# A nanobody against an acidic, partly hydrophobic patch

How does a binder cover a surface where carboxylates sit beside greasy side chains? Hydrophobic groups favor burial, but burying an acid costs it its water, so it needs a polar or positive partner. That is the problem at this site on a protein from uncultured bacterium extrachromosomal DNA RGI00343.

Target sequence: MQAMLQGKFMEQKSRTSKKTGEVIPLACIYSGGEVVEVVNADLSELEFGTEVSIPVLISSGNYGLYVRAVVDEE

Starting nanobody: EVQLVESGGGLVQAGGSLGLSCSASGLILRSYNVGWYRQAPGKQREFVARILAVGATSYADTVKGRFTISRDNAKNTVYLQMNSLKPEDTAVYYCSSRKKGGPDYWGQGTLVTVSS

Structure prediction before any mutation:
């Protein structure tokens, strides 16, 4: 499901994929009283507390909602 | 080789609207963080709006609710729709693009004059 996530940019994080060794950016966005981690989003250009609107893909996983950036690789 | 060209500037009365365009050649804007900045005479260049490669958008407080940034990938163009214009919006507007680890690119600017 595609949606627009609106909130405040809190923190840029990353993780390394064990499968590929790739460094995957993670952006933490405070929205609706919660911090949402957006996978595959590099918002490091933004300052802490910047209000942002970002398109995301939301899917269900075994551990709750999975939120990731809309990536148009083509 | 890389060229960013702003267009759409002009003279408009306060309360009016104006749409700016930033067209690129020599690079694919979708892969870049693209921003609009402005500089009024005697002032420092200031941030207006940006759209990041991942589609995230953010605005300066002074323009929130009045300006909208968008991107058309088919035309390799980023837009700034400016509504409810005020005399204090008078400035030269610049388009800029950047990618992590690369240089910043800038256009030549387009003049927007808002008369009272």
């Amino acid at each position: 499901m595609q949606a627009m996530l609106q909130g405040k940019f809190m923190e840029q994080k990353s993780r390394t994929s064990k499968k590929t060794g790739e460094v995957i950016p993670l952006a933490c966005i405070y929205s609706g009283g919660e911090v949402v981690e957006v996978v595959n989003a590099d918002l490091s250009e933004l300052e802490f507390g910047t209000e942002v609107s970002i398109p995301v893909l939301i899917s269900s996983g075994n551990y709750g909602l999975y939120v990731r950036a809309v990536v148009d690789e083509e | 080789e890389v060229q960013l060209v702003e267009s759409g500037g002009g003279l408009v009365q306060a309360g009016g609207s104006l749409g700016l365009s930033c067209s690129a050649s020599g690079l694919i804007l979708r892969s870049y963080n693209v921003g609009w900045y402005r500089q009024a005479p005697g002032k420092q260049r200031e941030f207006v709006a940006r759209i990041l490669a991942v589609g995230a958008t953010s605005y300066a407080d002074t323009v929130k609710g009045r300006f909208t940034i968008s991107r058309d990938n088919a035309k390799n163009t980023v837009y700034l729709q400016m509504n409810s214009l005020k005399p204090e919006d008078t400035a030269v507007y610049y388009c800029s693009s950047r990618k992590k680890g690369g240089p910043d690119y800038w256009g030549q600017g387009t003049l927007v004059t808002v008369s009272s």

All structures and outcomes here are computed, with each design judged at its modelled interface, and none is measured. Numbering runs sequentially along each chain, and residues belong to the nanobody unless marked as the target's.

At the start, R50 and R98 form salt bridges with target E45, and N33 hydrogen-bonds to it. CDR2 lies against target L43, L46 and I54, while R30 pairs with target D72 and framework K64 with target E51. Each mutant is compared with the reference, the best design so far.

## 1. L52F and S58N

With L52F and S58N, both in CDR2, predicted binding is stronger. F52 keeps leucine's contacts with target L43 and L46 and adds target E45. N58 rests on target L46 and T50, which serine only grazes. Elsewhere, V54 reaches target A41 and N73 hydrogen-bonds to target D72, while R50 leaves target L46. The larger side chains probably fill the interface better, and this becomes the reference.

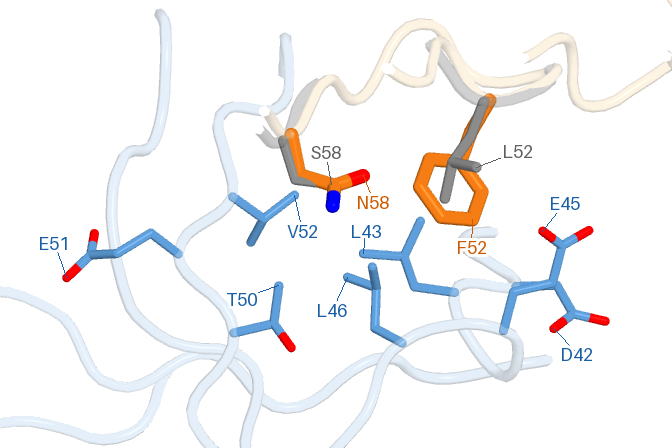
L52F and S58N near target L43, E45, L46 and T50, with old side chains gray, new ones orange and target residues blue. Throughout, dashed lines are the polar contacts of just the one model drawn; only those that persist from model to model count as bonds in the text.

## 2. Y32E, F52L, N58L and G102E

Combining Y32E, F52L, N58L and G102E makes predicted binding much weaker, with no reliable placement on the target. Y32 in CDR1 and G102 in CDR3 have no steady contacts to lose, but glutamates there may be repelled by the acidic surface. The CDR2 swaps also remove the ring and the amide.

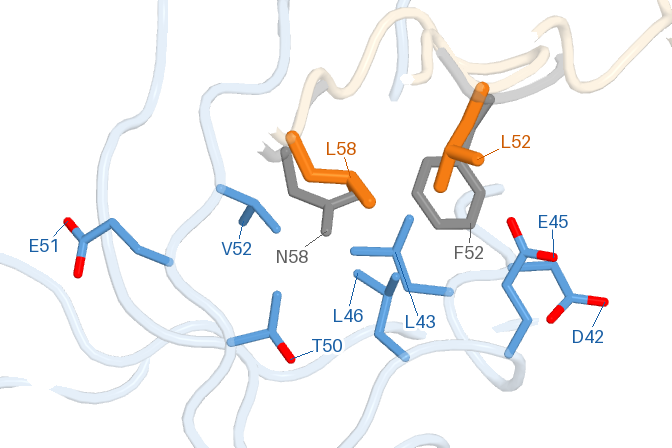
F52L and N58L near target L43, E45, L46 and T50.

## 3. N33V, R50I, F52N and A56V

Predicted binding is far weaker for N33V, R50I, F52N and A56V, and the docking becomes uncertain. V33 and I50 cannot supply the hydrogen bond and salt bridge to target E45. N52 is polar where the target offers leucines, and V56 might crowd target L43 and I54. Any of these could contribute.

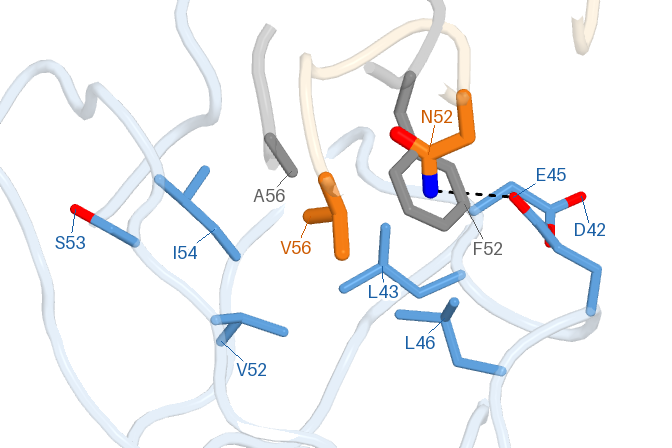
A56V and F52N with target L43, E45, L46 and I54.

## 4. I28L and T57Y

I28L and T57Y give stronger predicted binding. Position 28 in CDR1 has no steady contact either way. Y57 in CDR2 keeps threonine's backbone-to-backbone hydrogen bond with target S53, on a strand, and lays its ring against target M4 and S53. Methionine packs well with aromatics, making this the likelier source of the gain. Both swaps join the reference.

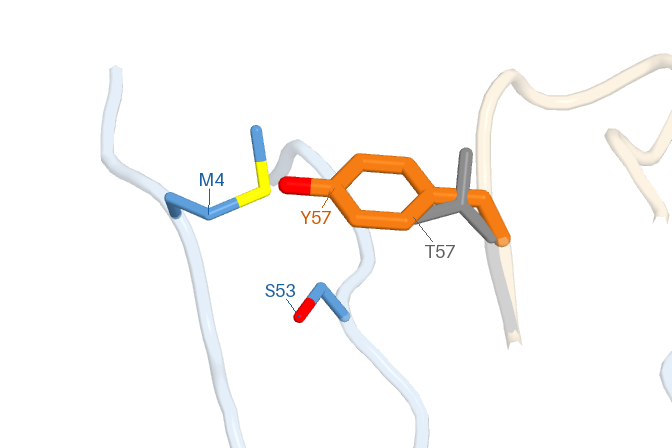
T57Y beside target M4 and S53.

## 5. N58L and K100H

The N58L and K100H mutant has much weaker predicted binding and no dependable pose. In the reference, K100 in CDR3 forms a salt bridge with target D42, which the shorter, mostly neutral histidine is unlikely to keep. Leucine also replaces the amide lying on target L46 and T50, so the cause is unresolved.

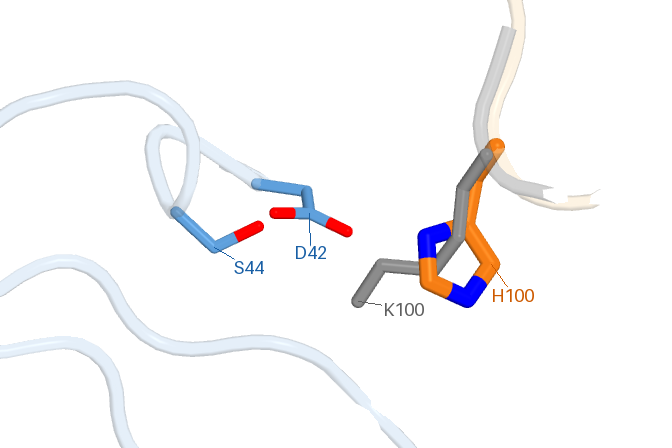
K100H, laid onto the earlier design's pose, near target D42 and S44.

## 6. R50M and R98G

R50M with R98G weakens predicted binding sharply, leaving the complex poorly defined. R50 pairs with target E45 from CDR2, and R98 lies against it from CDR3. Removing both positive charges plausibly leaves this acid too costly to bury.

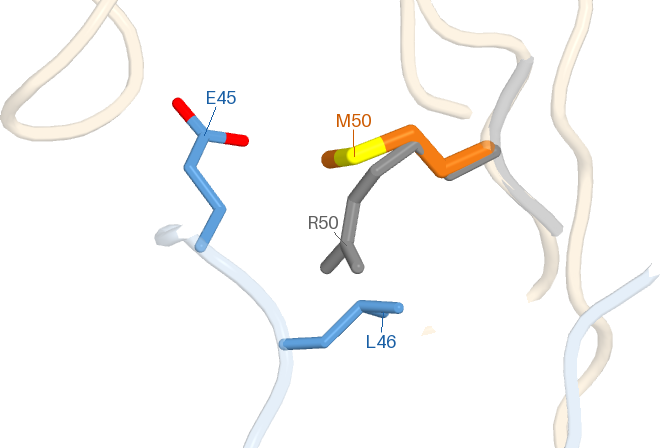
R50M near target E45 and L46.

## 7. G55S and N58T

For G55S and N58T in CDR2, predicted binding is weaker. Where glycine only brushes the target, S55 contacts target P55 and hydrogen-bonds to target D72. T58 trades packing on target L46 and T50 for a hydrogen bond to the target E51 backbone. R98 gains a salt bridge with target E45, while F52 loses contact with that residue. The new polar bonds may not repay the lost packing, or the loop may need glycine's flexibility.

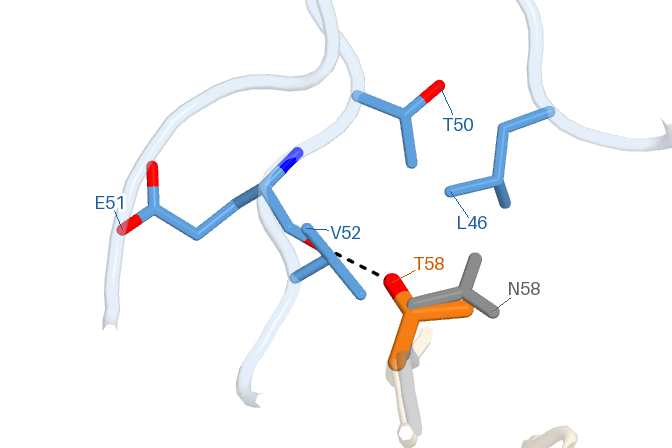
N58T with target L46, T50, E51 and V52.

## 8. R30L and F52Y

R30L and F52Y leave predicted binding far weaker, with no convincing docked structure. R30 in CDR1 only skims target D72 in this reference, though its charge could attract from a distance. Y52 adds a hydroxyl to the ring facing target L43, E45 and L46, where it may lack room or a partner.

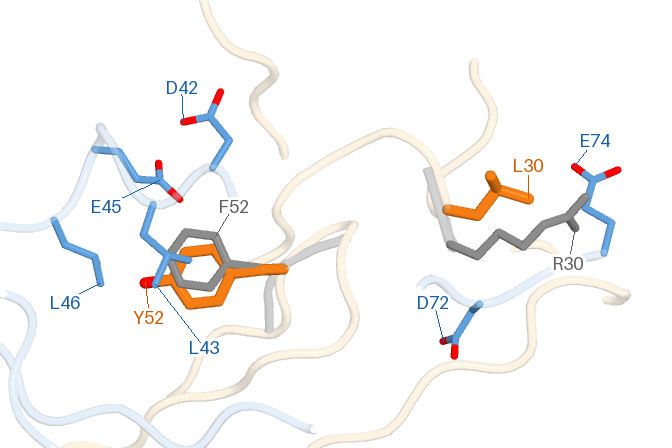
F52Y and R30L with target L43, E45, L46, D72 and E74.

## 9. L29F, S31R, V34T and A53S

Predicted binding is stronger with L29F, S31R and V34T in CDR1 and A53S in CDR2. None of these positions steadily contacts the target before or after, so their contacts do not explain the result. Neighboring R30 does gain a salt bridge with target D72, perhaps through a change in loop shape, and R31 adds charge that may suit an acidic target. All four carry forward into the reference.

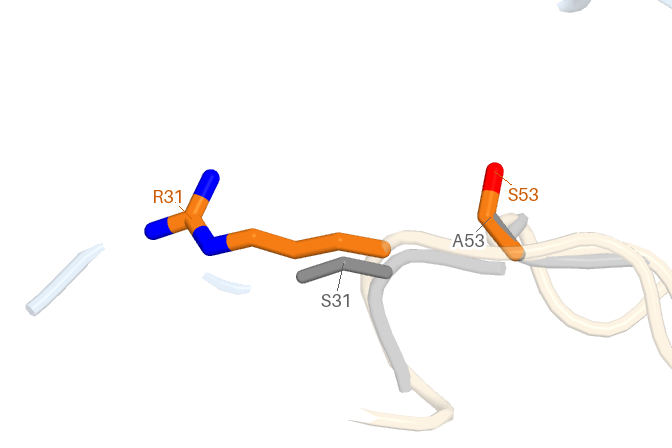
S31R and A53S, with no target residue close enough to be drawn.

## 10. N33T and Y57F

Making N33T and Y57F weakens predicted binding. F57 keeps tyrosine's contacts with target M4 and S53, whereas T33 loses the hydrogen bond to target E45 and scarcely reaches it. R30 gives up its salt bridge with target D72 and hydrogen-bonds to the target E74 backbone, while N73 hydrogen-bonds to target D72. The contacts point toward N33T, though neither swap is isolated.

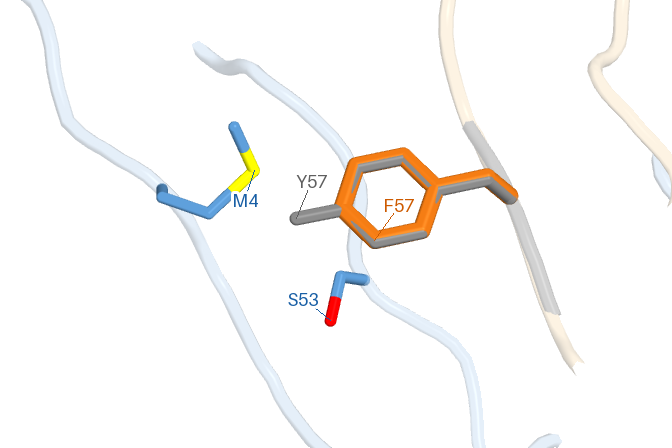
Y57F beside target M4 and S53.

## 11. F52L, Y57T, N58S and R98K

F52L, Y57T, N58S and R98K together give much weaker predicted binding. L52 loses target E45, T57 loses the packing on target M4 and S53, and S58 retains only a glancing touch on target T50 and its neighbors. K98 still lies against target E45 but lacks arginine's salt bridge. An added hydrogen bond from T57 to the target S53 backbone and renewed contact of R50 with target L46 evidently do not compensate.

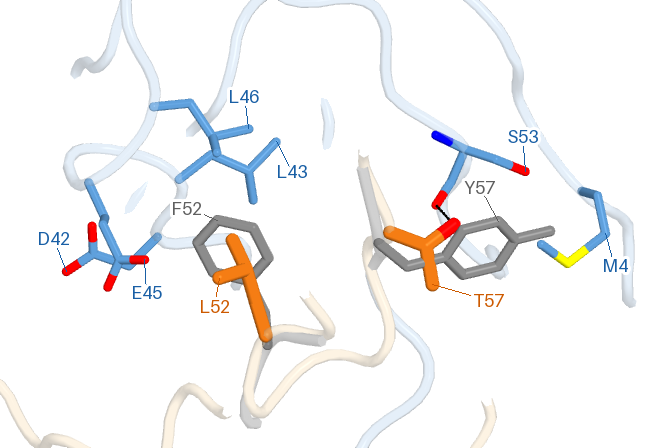
F52L and Y57T with target M4, L43, E45, L46 and S53.

## 12. F52L and Y57T

With just F52L and Y57T, predicted binding is weaker. The same ring contacts disappear, the backbone bond to target S53 remains, and R50 again meets target L46. The drop is smaller than in mutant 11, suggesting that the rings help as a pair and that N58, R98 or both contribute further.

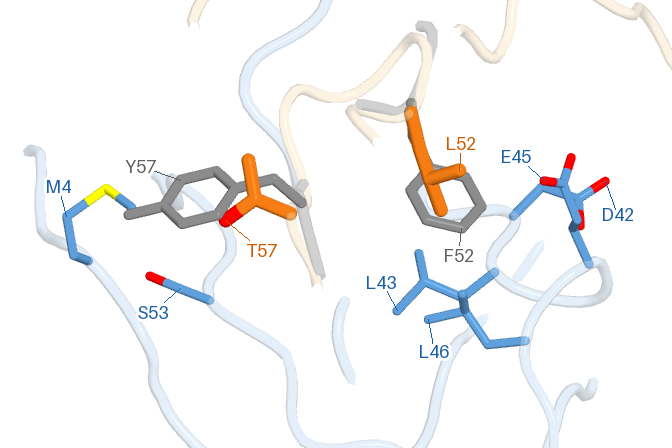
F52L and Y57T near target M4, L43, E45 and S53.

## 13. R50K and G55V

Predicted binding becomes far weaker with R50K and G55V, and the pose is unreliable. Lysine keeps the charge but lacks the broad guanidinium that arginine offers target E45. Valine adds branched bulk close to target P55 and restricts the loop's backbone. Either could be responsible.

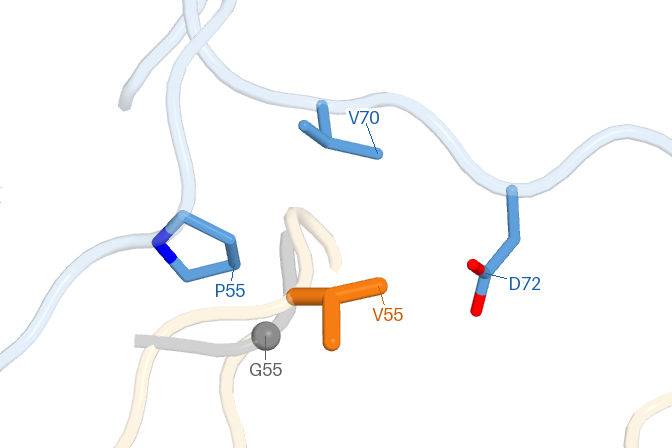
G55V near target P55, V70 and D72.

## 14. F52G and N58R

The pair F52G and N58R greatly weakens predicted binding, and no clear binding mode emerges. Glycine removes the whole side chain covering target L43, E45 and L46. Arginine may be too long for asparagine's place against target T50, despite the nearby acids.

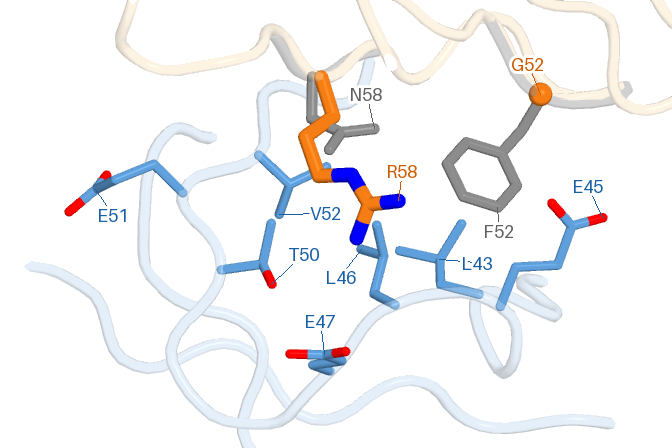
F52G and N58R, laid onto the earlier design's pose, near target L43, E45, L46, T50 and E51.

## 15. F52L and G55I

F52L plus G55I yields much weaker predicted binding and an uncertain placement. L52 still docks in mutants 11 and 12, so suspicion falls on isoleucine, which may crowd target P55 or strain CDR2. Serine, valine and isoleucine at 55 all occur in weaker predicted binders, with the branched pair faring worst, though always alongside another swap.

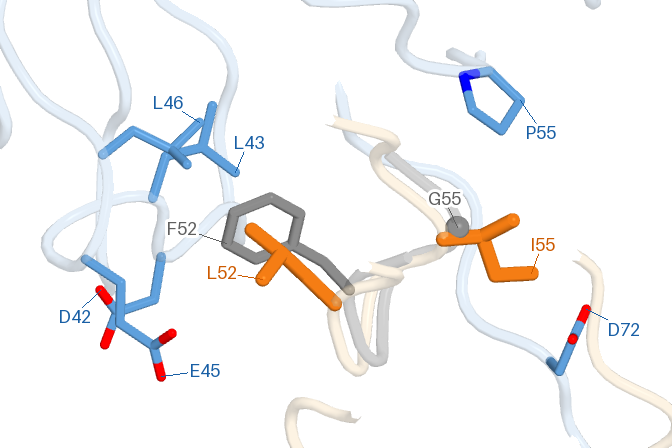
F52L and G55I with target L43, E45, L46, P55 and D72.

## 16. R50T and F52V

Under R50T and F52V, predicted binding is far weaker, with no trustworthy pose. Threonine cannot form the salt bridge to target E45, and valine is probably too small to span target L43 and L46 as the ring does.

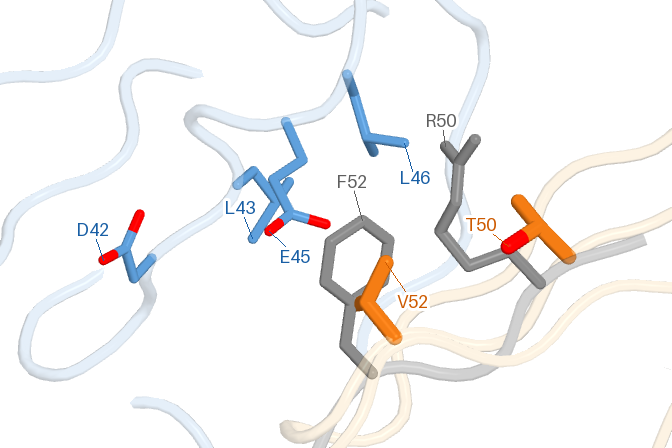
R50T and F52V near target L43, E45 and L46.

## 17. R50L and K100T

R50L and K100T also make predicted binding much weaker, and the complex is ill-defined. The swaps remove the charges paired with target E45 and D42, plausibly costing the nanobody its hold on this acidic loop.

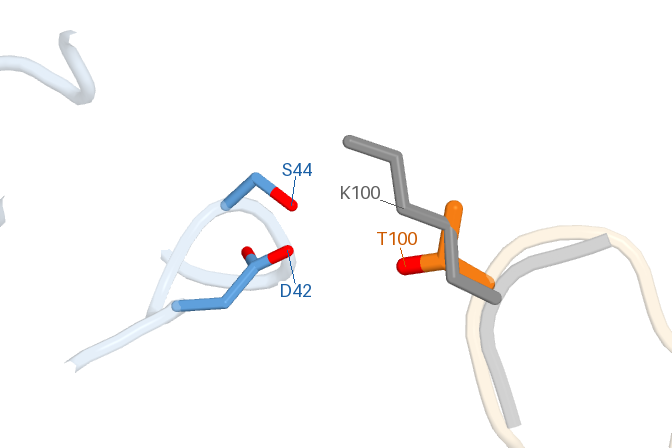
K100T, laid onto the earlier design's pose, near target D42 and S44.

## What this target wants

The best design is mutant 9, which carries I28L, L29F, S31R, V34T, L52F, A53S, T57Y and S58N. Its modelled interface is confident, and its predicted binding is much stronger than the starting nanobody's.

Final nanobody: EVQLVESGGGLVQAGGSLGLSCSASGLLFRRYNTGWYRQAPGKQREFVARIFSVGAYNYADTVKGRFTISRDNAKNTVYLQMNSLKPEDTAVYYCSSRKKGGPDYWGQGTLVTVSS

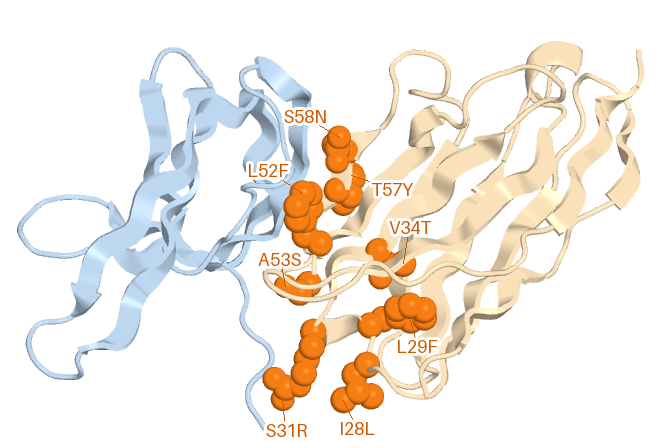
The final complex, with the target pale blue, the binder pale orange and side chains that differ from the start as orange spheres.

The predictions favor positive and polar partners for the target's acids: R50, R98 and N33 at target E45, K100 at target D42, and R30 at target D72 and E74. Every mutant replacing R50, even with lysine, has far weaker predicted binding.

Alongside these charges, the predictions favor aromatic packing from CDR2. F52 covers target L43, E45 and L46, and Y57 lies on target M4 while bonding to the target S53 backbone. Compact side chains complete the fit, with V54 on target A69, A56 on target L43 and I54, and N58 on target T50.

They disfavor removing the positive charges or the amide at 33, adding acids, shrinking the rings and putting bulk at G55. Because no swap is tested alone, each preference is an inference from combinations, and whether any of these designs really binds remains unknown.